Antibody Fv design against an actinomycete plasmid activator

The target is the plasmid replication, integration and excision activator from Actinomycetes. The site addressed here is made mostly of loops, together with some strand residues and a short helical stretch.

Target sequence: MAIQKGHRFPMEHADAFPRGLMLLGPIGPDMEFERPNVQKADPATGLRQWAGAVSDPDEPKAKRASFVVTFLAEVQPVPSTPELVAGSGIRMIELEGLTAEPRRMGQGEYTYVGYVYRATGIRGDVNSPAPVSKSSSAPRGETVKAGA

Starting antibody Fv: VH: DVQLQESGPSLVKPSQTLSLTCSVTGDSITDNIWSWIRKFPGNRLEYMGFVSLDGRLSYNPSLKSRISITRDTSKNQYYLDLNSVTTEDTATYYCANFFGDYWGQGTLVTVSA VL: DIVLTQSPATLSVTPGNSVSLSCRASQSVSSPLHWYQQKSHESPRLLIKYASILLSGIPSRFSGSGSGTDFTLSINSVETEDFGMYFCQQLGKLPLTFGGGTKLEIK

Here is the predicted structure of the unmutated complex.
């Protein structure tokens, strides 16, 4: 069966953002336009939607360097990384559960394929369990055998 | 297409407040960090301050008691107020995003009696 | 404050020759050092971000290098359109600062 429109392609963060990704401020609830006190829910997963403005330092085209990532989570993602410049709100982040959805962008005769980025969280989120390092003998989510 | 445009008076008297507006089109003001920068005669650039996405402010300490940056998200604008100006505040004033990708055209403000 | 010292203050060059512009920081700046070009009566134009990343639309004859305290903007085969002021800016530590500039002029 061919890939259908709206498919969300899983991606590794390092493949999408090889020089990292900067979160520009707090991740806030993504509200419905027509009902501004109702937070959007993702129709595919049922999870609440959150929005984070980000910047890709590797992107040479200014218009494409800054965009919004949609987070699919029941609780607000809260990064634990320090601010790069005090007072700026800018933090380097690593996305978890990253997907890219190809989407036609632009207007009129000048359209192009862009991507809608979604994530389920941020590595080292204040509410997330500690991740298992890839250099360990166990992948993430496996129980590590205790010594003895 | 993101565009920034400064507006405000070109002449301000000493001791008054210099007030400028930056109008942003082609993007939401809440999706970037916005700044004010000025260029003095003699080609010296000074970073005046910025406002973060969630409204936090950072001011150059040399201006801290005189500068105010505010924004109006409903108008997609942000503002500079510089109190108690002197002739040394004569400069071209620019609005720009924090990363320097987008700049306004600049507005010359002369402080003269 | 991090002081950015640009040298030389003025650089005269015959078109076709290559040049290097220096920006030296008084303290280490990791990578958030940007280079701007400003021509008469124009706004600054970002050329290079994060020391070495060339912006779209900037000619490939421009390149940036360096880290820590010593940064260089290189222009291979200068063209007449390249004359003007060049500024570096650090975004690593408050207050954010610019260098004093290098004027690139025709010899």
């Amino acid at each position: 069966m061919a890939i259908q429109k709206g498919h969300r392609f899983p991606m590794e963060h390092a493949d999408a953002f090889p020089r990292g990704l900067m979160l520009l401020g707090p991740i806030g609830p993504d509200m419905e336009f027509e009902r501004p006190n109702v937070q959007k829910a993702d129709p595919a997963t049922g999870l609440r939607q959150w929005a984070g403005a980000v910047s890709d330092p590797d992107e040479p085209k200014a218009k494409r360097a800054s965009f919004v990532v949609t987070f699919l989570a029941e609780v607000q993602p809260v990064p634990s990384t320090p601010e790069l410049v005090a007072g700026s709100g800018i933090r380097m982040i690593e996305l978890e559960g990253l997907t890219a959805e190809p989407r036609r962008m632009g207007q009129g005769e000048y359209t192009y394929v862009g991507y809608v980025y979604r994530a389920t969280g941020i590595r080292g989120d204040v509410n997330s369990p500690a991740p298992v390092s890839k250099s360990s003998s166990a992948p993430r989510g496996e129980t590590v055998k205790a010594g003895a | 297409d993101v565009q920034l445009q400064e507006s405000g008076p070109s002449l301000v008297k000493p001791s008054q407040t210099l007030s400028l507006t930056c109008s942003v089109t082609g993007d939401s003001i809440t999706d970037n960090i916005w700044s004010w920068i000025r260029k003095f005669p003699g080609n010296r650039l000074e970073y005046m301050g910025f406002v973060s996405l969630d409204g936090r402010l950072s001011y150059n300490p040399s201006l801290k008691s005189r500068i105010s940056i505010t924004r109006d998200t409903s108008k997609n604008q942000y503002y500079l107020d510089l109190n108690s100006v002197t002739t040394e505040d004569t400069a071209t004033y620019y609005c720009a995003n924090f990363f320097g990708d987008y700049w306004g055209q600049g507005t010359l403000v002369t402080v003269s009696a | 404050d991090i002081v950015l010292t640009q040298s030389p203050a003025t650089l005269s060059v015959t078109p076709g020759n290559s040049v290097s512009l220096s920006c030296r920081a008084s303290q280490s700046v990791s990578s958030p050092l940007h280079w701007y070009q400003q021509k008469s009566h124009e706004s600054p134009r970002l050329l290079i971000k994060y020391a070495s990343i060339l912006l779209s639309g900037i000619p490939s004859r421009f390149s940036g290098s360096g880290s820590g305290t010593d940064f260089t903007l290189s222009i291979n085969s200068v063209e007449t359109e390249d004359f003007g002021m060049y500024f570096c800016q650090q975004l690593g530590k408050l207050p954010l600062t610019f260098g004093g500039g290098t004027k690139l002029e025709i010899k």

All structures and binding outcomes here come from computational prediction, and none has been measured in an experiment. Numbering runs sequentially along each chain and follows no antibody scheme. Binder residues are labelled heavy or light. Each round applies its edits to the baseline, the best design up to that point.

Round 1 tries heavy Phe50→Leu + heavy Phe98→Ile. The first ring, in CDR-H2, rests on target Gly87 and Ser88, and the second, in CDR-H3, on target Ile90. The modelled interface deteriorates, and the edits are dropped. Heavy Leu50 reaches only target Ser88, heavy Ile98 still meets target Ile90, and heavy Tyr102 loses its packing against target Ala62. The smaller side chains probably fill the space less well, though neither can be blamed alone.

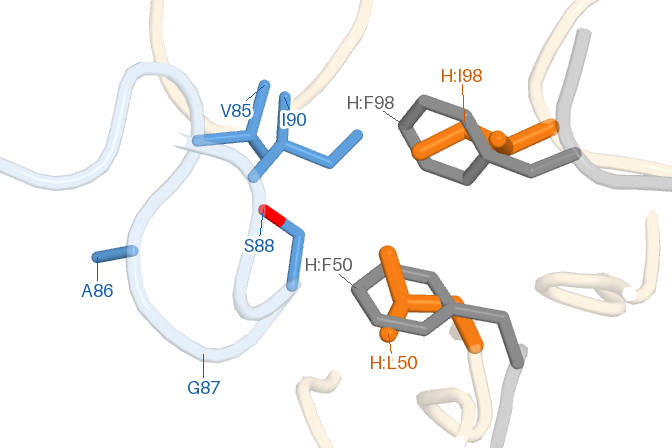
Heavy Phe50→Leu + heavy Phe98→Ile near target Gly87, Ser88 and Ile90, with old side chains gray, new ones orange and target residues blue. In every panel, a dashed line is a polar contact in that particular model; a bond that most other predictions lack is treated as absent in the text.

Round 2 makes heavy Phe99→Glu in CDR-H3, where the ring lies against target Met22, Leu24, Ser55 and Ile90. The predicted effect is strongly negative. No reliable pose emerges, so the new contacts are unknown. The patch is largely hydrophobic, and glutamate would likely give up the ring's packing while burying a charge with no partner.

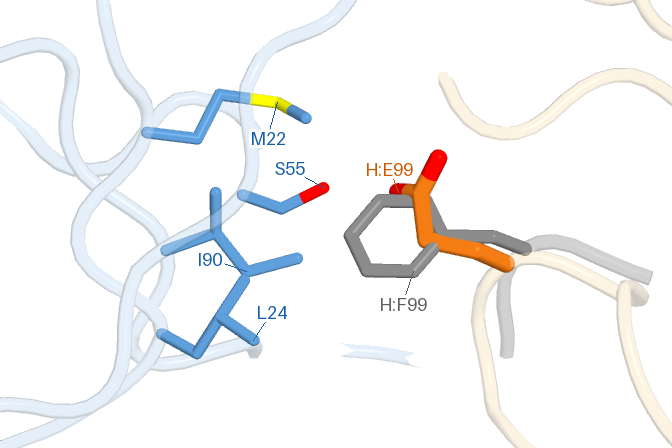
Heavy Phe99→Glu with target Met22, Leu24, Ser55 and Ile90.

Round 3 combines heavy Asp101→Tyr + light Ile53→Tyr. The CDR-H3 aspartate touches target Ala62, and the CDR-L2 isoleucine leans on target Arg19. The variant is inferior by the score. Heavy Tyr101 adds target Ala65, and light Lys49 gains a hydrogen bond to the backbone of target Pro57, but light Tyr53 only grazes target Arg19, Pro57 and Asp58. Losing the isoleucine's close fit may outweigh the gains.

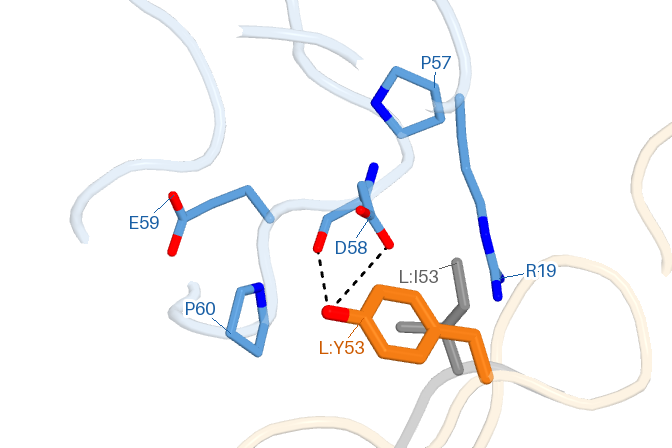
Light Ile53→Tyr beside target Arg19, Pro57 and Asp58.

Round 4 tests heavy Leu53→Val in CDR-H2, where leucine contacts target Leu24 and Gly25. The design is predicted to bind more tightly and becomes the baseline. Valine holds only target Leu24, while heavy Phe50 lets go of target Gly87 and light Leu94 of target Ala86. These losses do not explain the gain. Possibly a shorter, beta-branched side chain sits more easily against this loop.

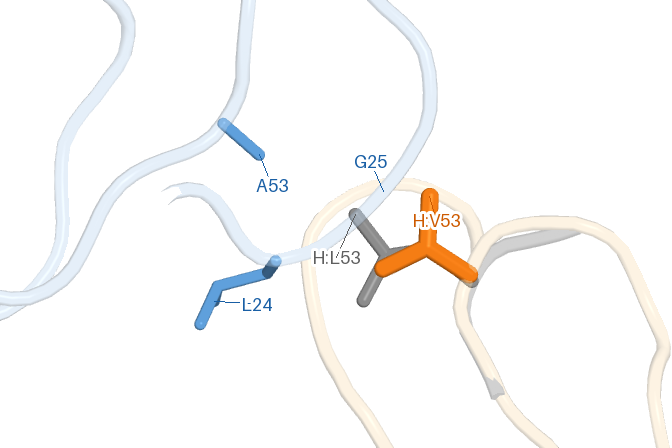
Heavy Leu53→Val near target Leu24, Gly25 and Ala53.

Round 5 makes heavy Phe99→Thr, replacing the ring that covers target Met22, Leu24, Ser55 and Ile90. The modelled interface deteriorates sharply, and the binder cannot be placed with confidence. Since neutral threonine fares badly just as glutamate does, the common cause is probably the loss of a large hydrophobic surface that spans the patch.

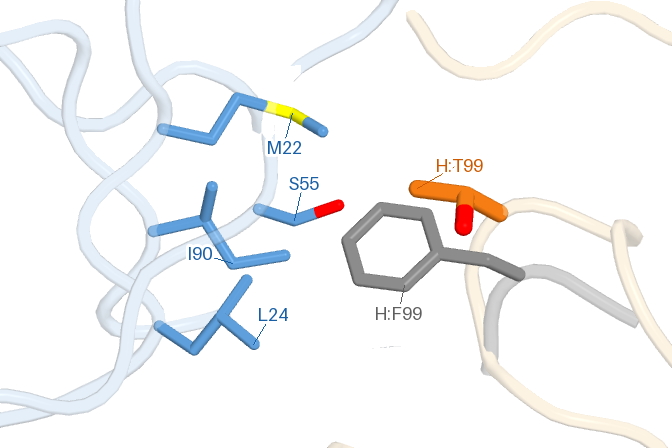
Heavy Phe99→Thr with target Met22, Leu24, Ser55 and Ile90.

Round 6 pairs heavy Leu57→Thr + light Leu55→Met. The CDR-H2 leucine has no consistent target contact, and the CDR-L2 leucine just brushes target Pro60. The predicted effect is positive, and both edits enter the baseline. Heavy Thr57 remains unengaged, whereas light Met55 settles onto target Pro60 and Ala62, and light Lys49 gains a hydrogen bond to the backbone of target Asp56. Methionine's longer, flexible chain offers a plausible explanation, but this round cannot separate the edits.

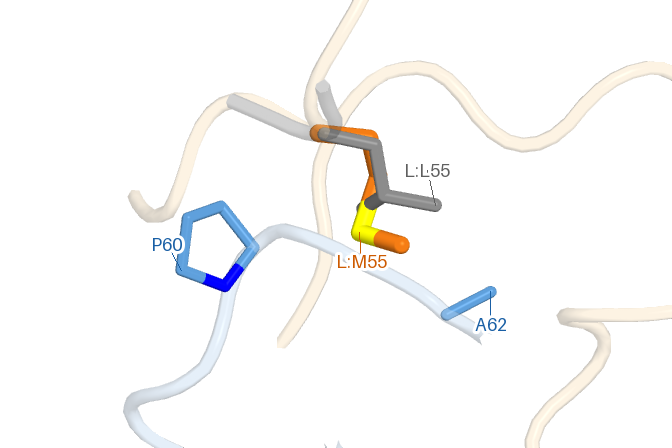
Light Leu55→Met beside target Pro60 and Ala62.

Round 7 tries heavy Asp101→Tyr alone, at the position touching target Ala62. The score is essentially unchanged, and aspartate stays. Tyrosine again adds target Ala65, light Lys49 bonds to the backbone of target Pro57, and heavy Asp1 forms a salt bridge with target Lys63, all without evident benefit. This points to light Ile53→Tyr as the costly edit in round 3, although the baseline has since changed.

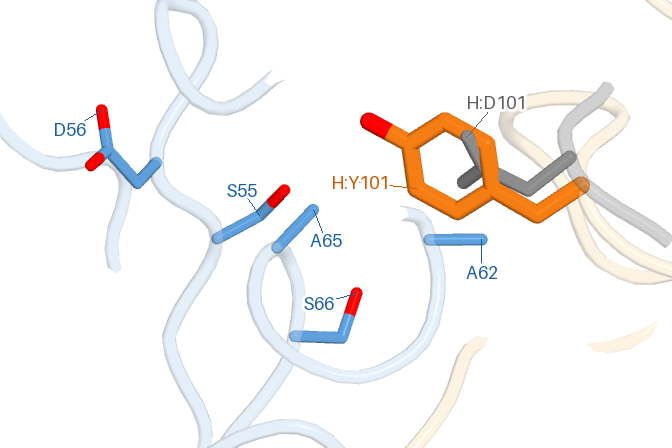
Heavy Asp101→Tyr near target Ala62, Ala65 and Ser66.

Round 8 introduces heavy Arg56→Glu + light Gly92→Arg. In this baseline the CDR-H2 arginine only skims target Gly89, and the CDR-L3 glycine is in faint contact with target Val85. The variant is predicted to bind far more weakly, and its pose is uncertain. Heavy Arg56 forms a salt bridge with target Glu83 in the starting design, so reversing its charge might cause repulsion. A bulky cation could equally be unwelcome beside the hydrophobic target Leu84 and Val85.

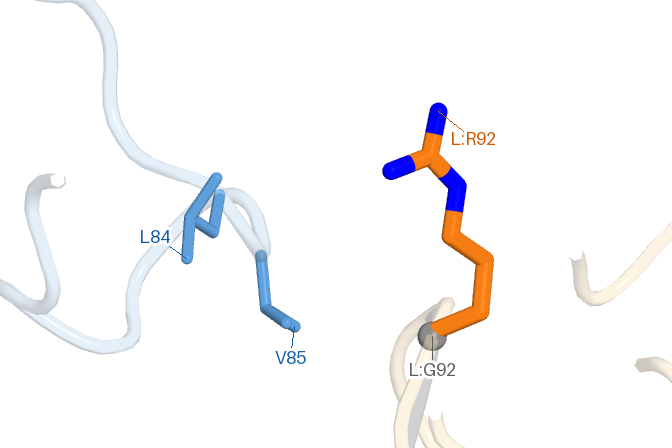
Light Gly92→Arg beside target Leu84 and Val85.

Round 9 makes heavy Asp31→Arg in CDR-H1, where aspartate rests against target Val68. The predicted effect is about neutral, so the baseline stands. Arginine keeps the same contact, and heavy Phe50 picks up target Ser88. Because opposite charges perform alike, charge seems to matter little here.

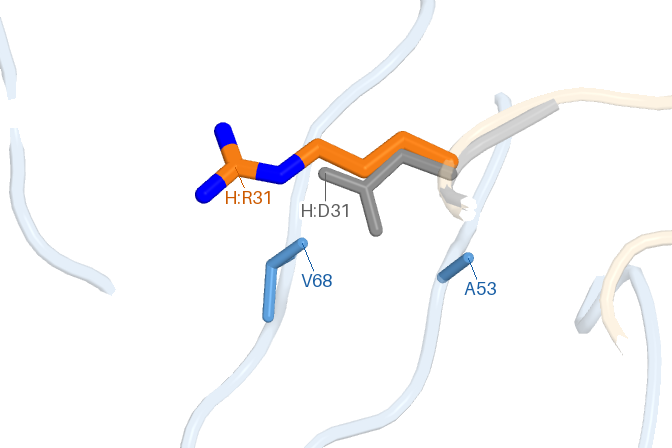
Heavy Asp31→Arg near target Ala53 and Val68.

Round 10 tests light Ser56→Arg in CDR-L2. The serine shares a main-chain hydrogen bond with target Pro60 and lies against target Lys61. By the score, the result is far inferior. Arginine touches target Pro60 but loses both original interactions. The heavy chain also shifts, gaining hydrogen bonds to target Ser66 while shedding contacts with target Ser55, Ala62 and Val68. A long, positive side chain next to a lysine probably keeps the two backbones from approaching closely.

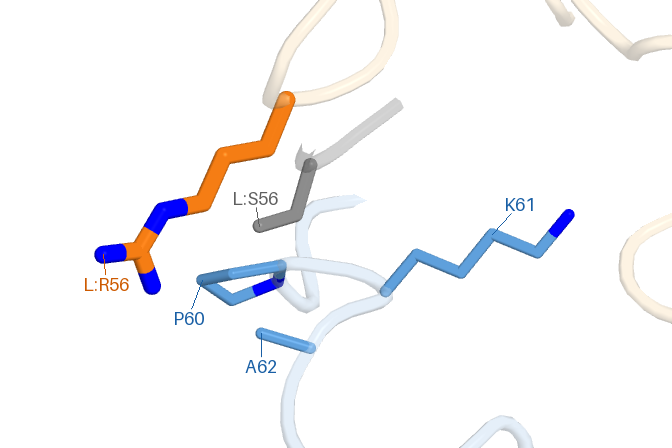
Light Ser56→Arg with target Pro60, Lys61 and Ala62.

Round 11 applies light Pro32→Leu + light Ala51→Val, in CDR-L1 and CDR-L2 respectively. Neither original residue makes lasting contact with the target. The modelled interface improves, and both edits are carried forward. Light Leu32 now reaches target Leu84, light Tyr50 gains target Met22, and light Val51 still has no stable partner. The new hydrophobic contact is a likely contributor, though the valine might help indirectly by positioning the neighbouring tyrosine.

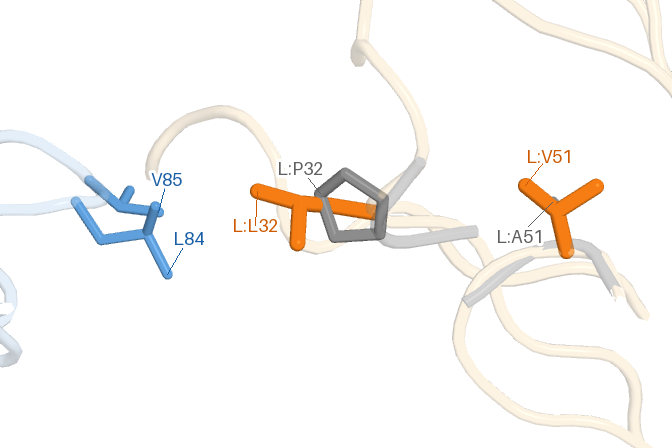
Light Pro32→Leu + light Ala51→Val with target Leu84 and Val85.

Round 12 makes light Met55→Phe, where methionine currently sits on target Pro60. The design is predicted to bind more weakly. The ring contacts target Lys61 instead, and hydrogen bonds disappear from light Lys49 to the target Glu59 backbone and from heavy Ser52 to the target Leu24 backbone. Hydrophobicity alone seems insufficient, as flexible methionine appears to fit the proline better than either a rigid ring or a branched leucine.

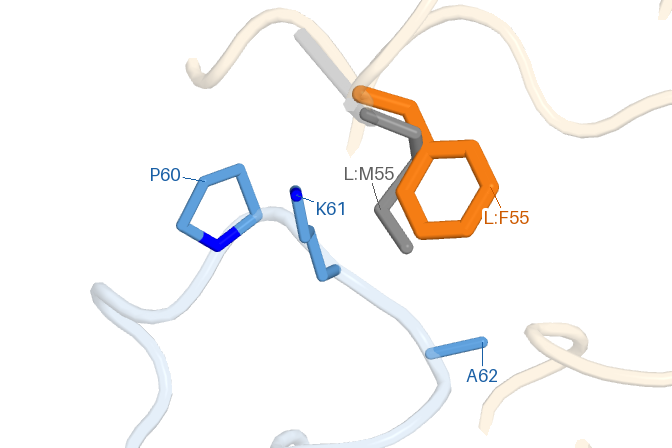
Light Met55→Phe near target Pro60, Lys61 and Ala62.

Round 13 tries light Leu54→Val, at a CDR-L2 position that hardly reaches target Pro60. Predicted binding is much the same, and leucine is retained. Valine makes the same marginal contact, which suggests that this side chain contributes little to the interface.

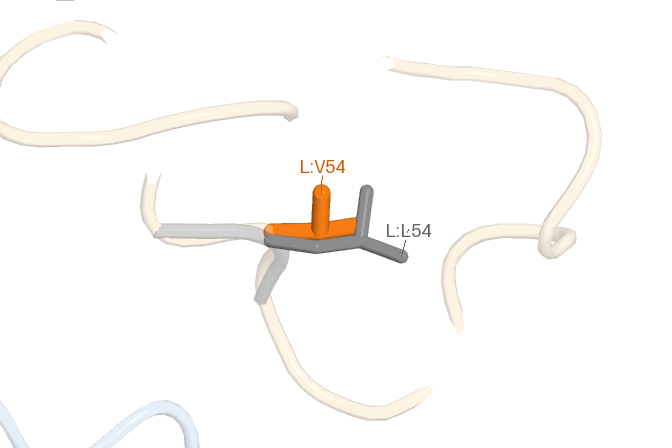
Light Leu54→Val, with no target residue close enough to draw.

Round 14 joins light Tyr50→Met + light Gly92→Leu. The CDR-L2 tyrosine lies against target Met22 and Pro57, and the glycine grazes target Val85. The predicted effect is negative. Light Met50 keeps the tyrosine's partners, and light Leu92 only brushes target Leu84 and Val85. The heavy chain gains contacts with target Glu83, Gly87 and Ser88 but loses others with target Leu24 and Val68, including the heavy Ser52 hydrogen bond. Either edit may tilt the Fv toward one loop at the expense of the rest.

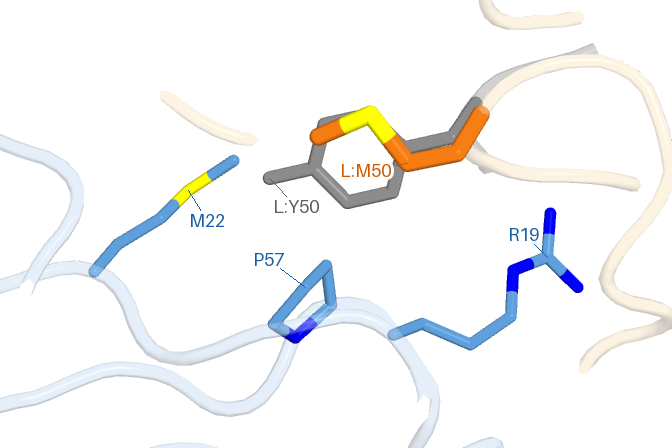
Light Tyr50→Met with target Arg19, Met22 and Pro57.

Round 15 tests heavy Ser52→Asn in CDR-H2, where serine hydrogen-bonds to the backbone of target Leu24. The variant scores about level with the baseline and is not adopted. Asparagine preserves that bond and adds another to the backbone of target Ser88. The added bond may only repay the cost of stripping water from a larger polar group.

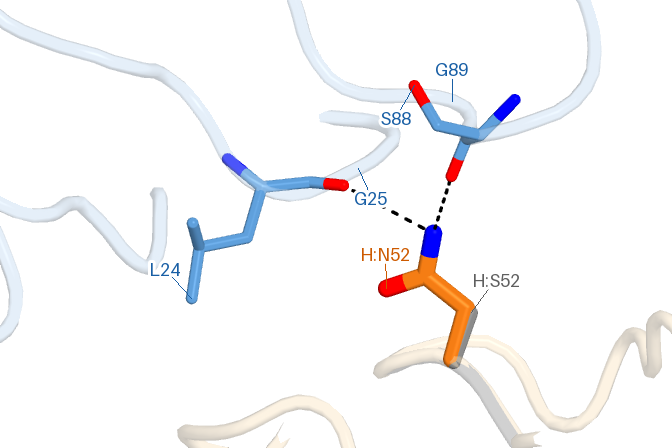
Heavy Ser52→Asn near target Leu24, Gly25, Ser88 and Gly89.

Round 16 makes heavy Val53→Gln + light Met55→Glu. The valine now contacts target Leu24 and Gly25, and the methionine target Pro60. Binding is predicted to be much weaker, with no dependable pose to inspect. Both edits put polar groups against nonpolar surfaces, a probable cause, but their separate shares are unknown.

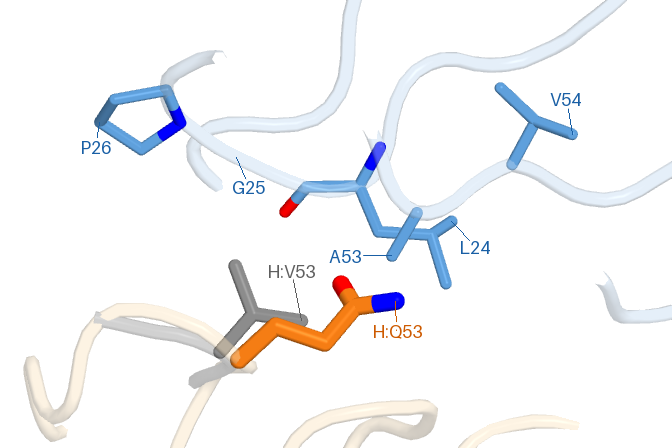
Heavy Val53→Gln, laid onto the earlier design's pose, near target Leu24, Gly25 and Pro26.

Round 17 tries heavy Thr57→Leu, restoring the starting residue where threonine has no regular target contact. The predicted effect is negligible, and threonine stays. Leucine likewise fails to engage the target. This suggests that the gain in round 6 comes from light Leu55→Met.

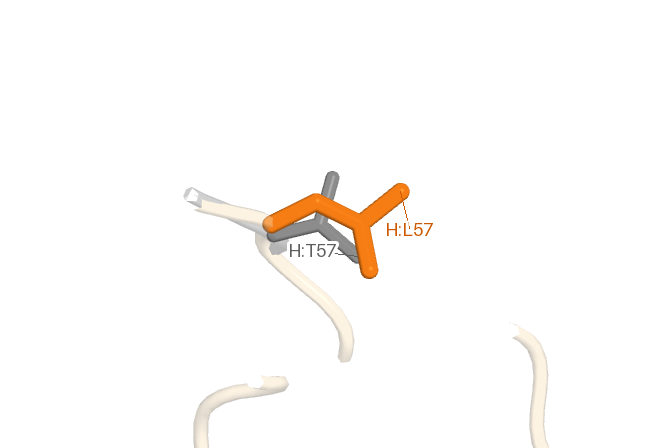
Heavy Thr57→Leu, with no target residue near enough to show.

The best design overall is the baseline set in round 11, carrying heavy Leu53→Val + heavy Leu57→Thr + light Pro32→Leu + light Ala51→Val + light Leu55→Met. It is far superior to the start by the score, and its interface is predicted with confidence.

Final sequence: VH: DVQLQESGPSLVKPSQTLSLTCSVTGDSITDNIWSWIRKFPGNRLEYMGFVSVDGRTSYNPSLKSRISITRDTSKNQYYLDLNSVTTEDTATYYCANFFGDYWGQGTLVTVSA VL: DIVLTQSPATLSVTPGNSVSLSCRASQSVSSLLHWYQQKSHESPRLLIKYVSILMSGIPSRFSGSGSGTDFTLSINSVETEDFGMYFCQQLGKLPLTFGGGTKLEIK

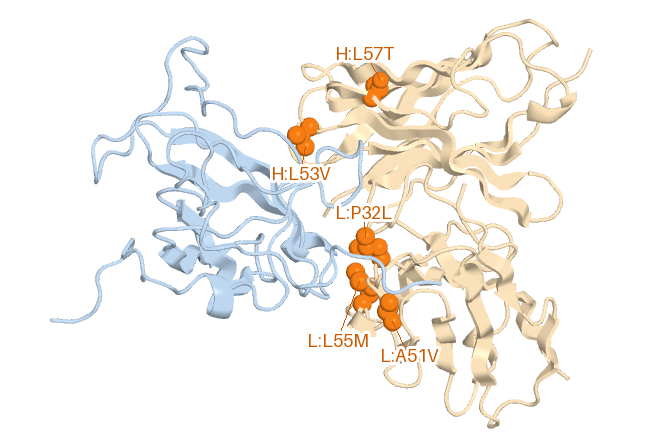
The whole final complex, with the target pale blue, the binder pale orange and side chains that differ from the start as orange spheres.

The predictions favor a hydrophobic centre built on heavy Phe99, whose large ring covers target Met22, Leu24, Ser55 and Ile90. Heavy Ile33, heavy Phe98 and light Tyr50 surround that patch, and compact heavy Val53 suits target Leu24 and Gly25. At heavy position 52, either serine or asparagine supplies a hydrogen bond to the target backbone.

Along the target stretch from Asp56 to Lys63, they favor flexible, nonpolar light Met55 and small light Ser56, supported by hydrogen bonds to the target backbone from light Lys49 and heavy Tyr102. Aliphatic side chains appear to suit the edges, with light Ile53 on target Arg19 and light Leu32, tested only alongside light Val51, on target Leu84. Heavy positions 31, 57 and 101 and light position 54 tolerate the substitutions tried.

The clearest things to avoid are a small or charged residue at heavy 99, arginine at light 56 and phenylalanine at light 55. On the evidence of paired edits, the predictions also disfavor polar residues at heavy 53 and light 55, aliphatic replacements for heavy Phe50 and Phe98, and bulk at light 92 combined with either an acidic heavy 56 or loss of the light Tyr50 ring. Extra contacts alone often bring no predicted gain, and what this target appears to reward is close nonpolar packing that leaves the hydrogen bonds to its backbone intact.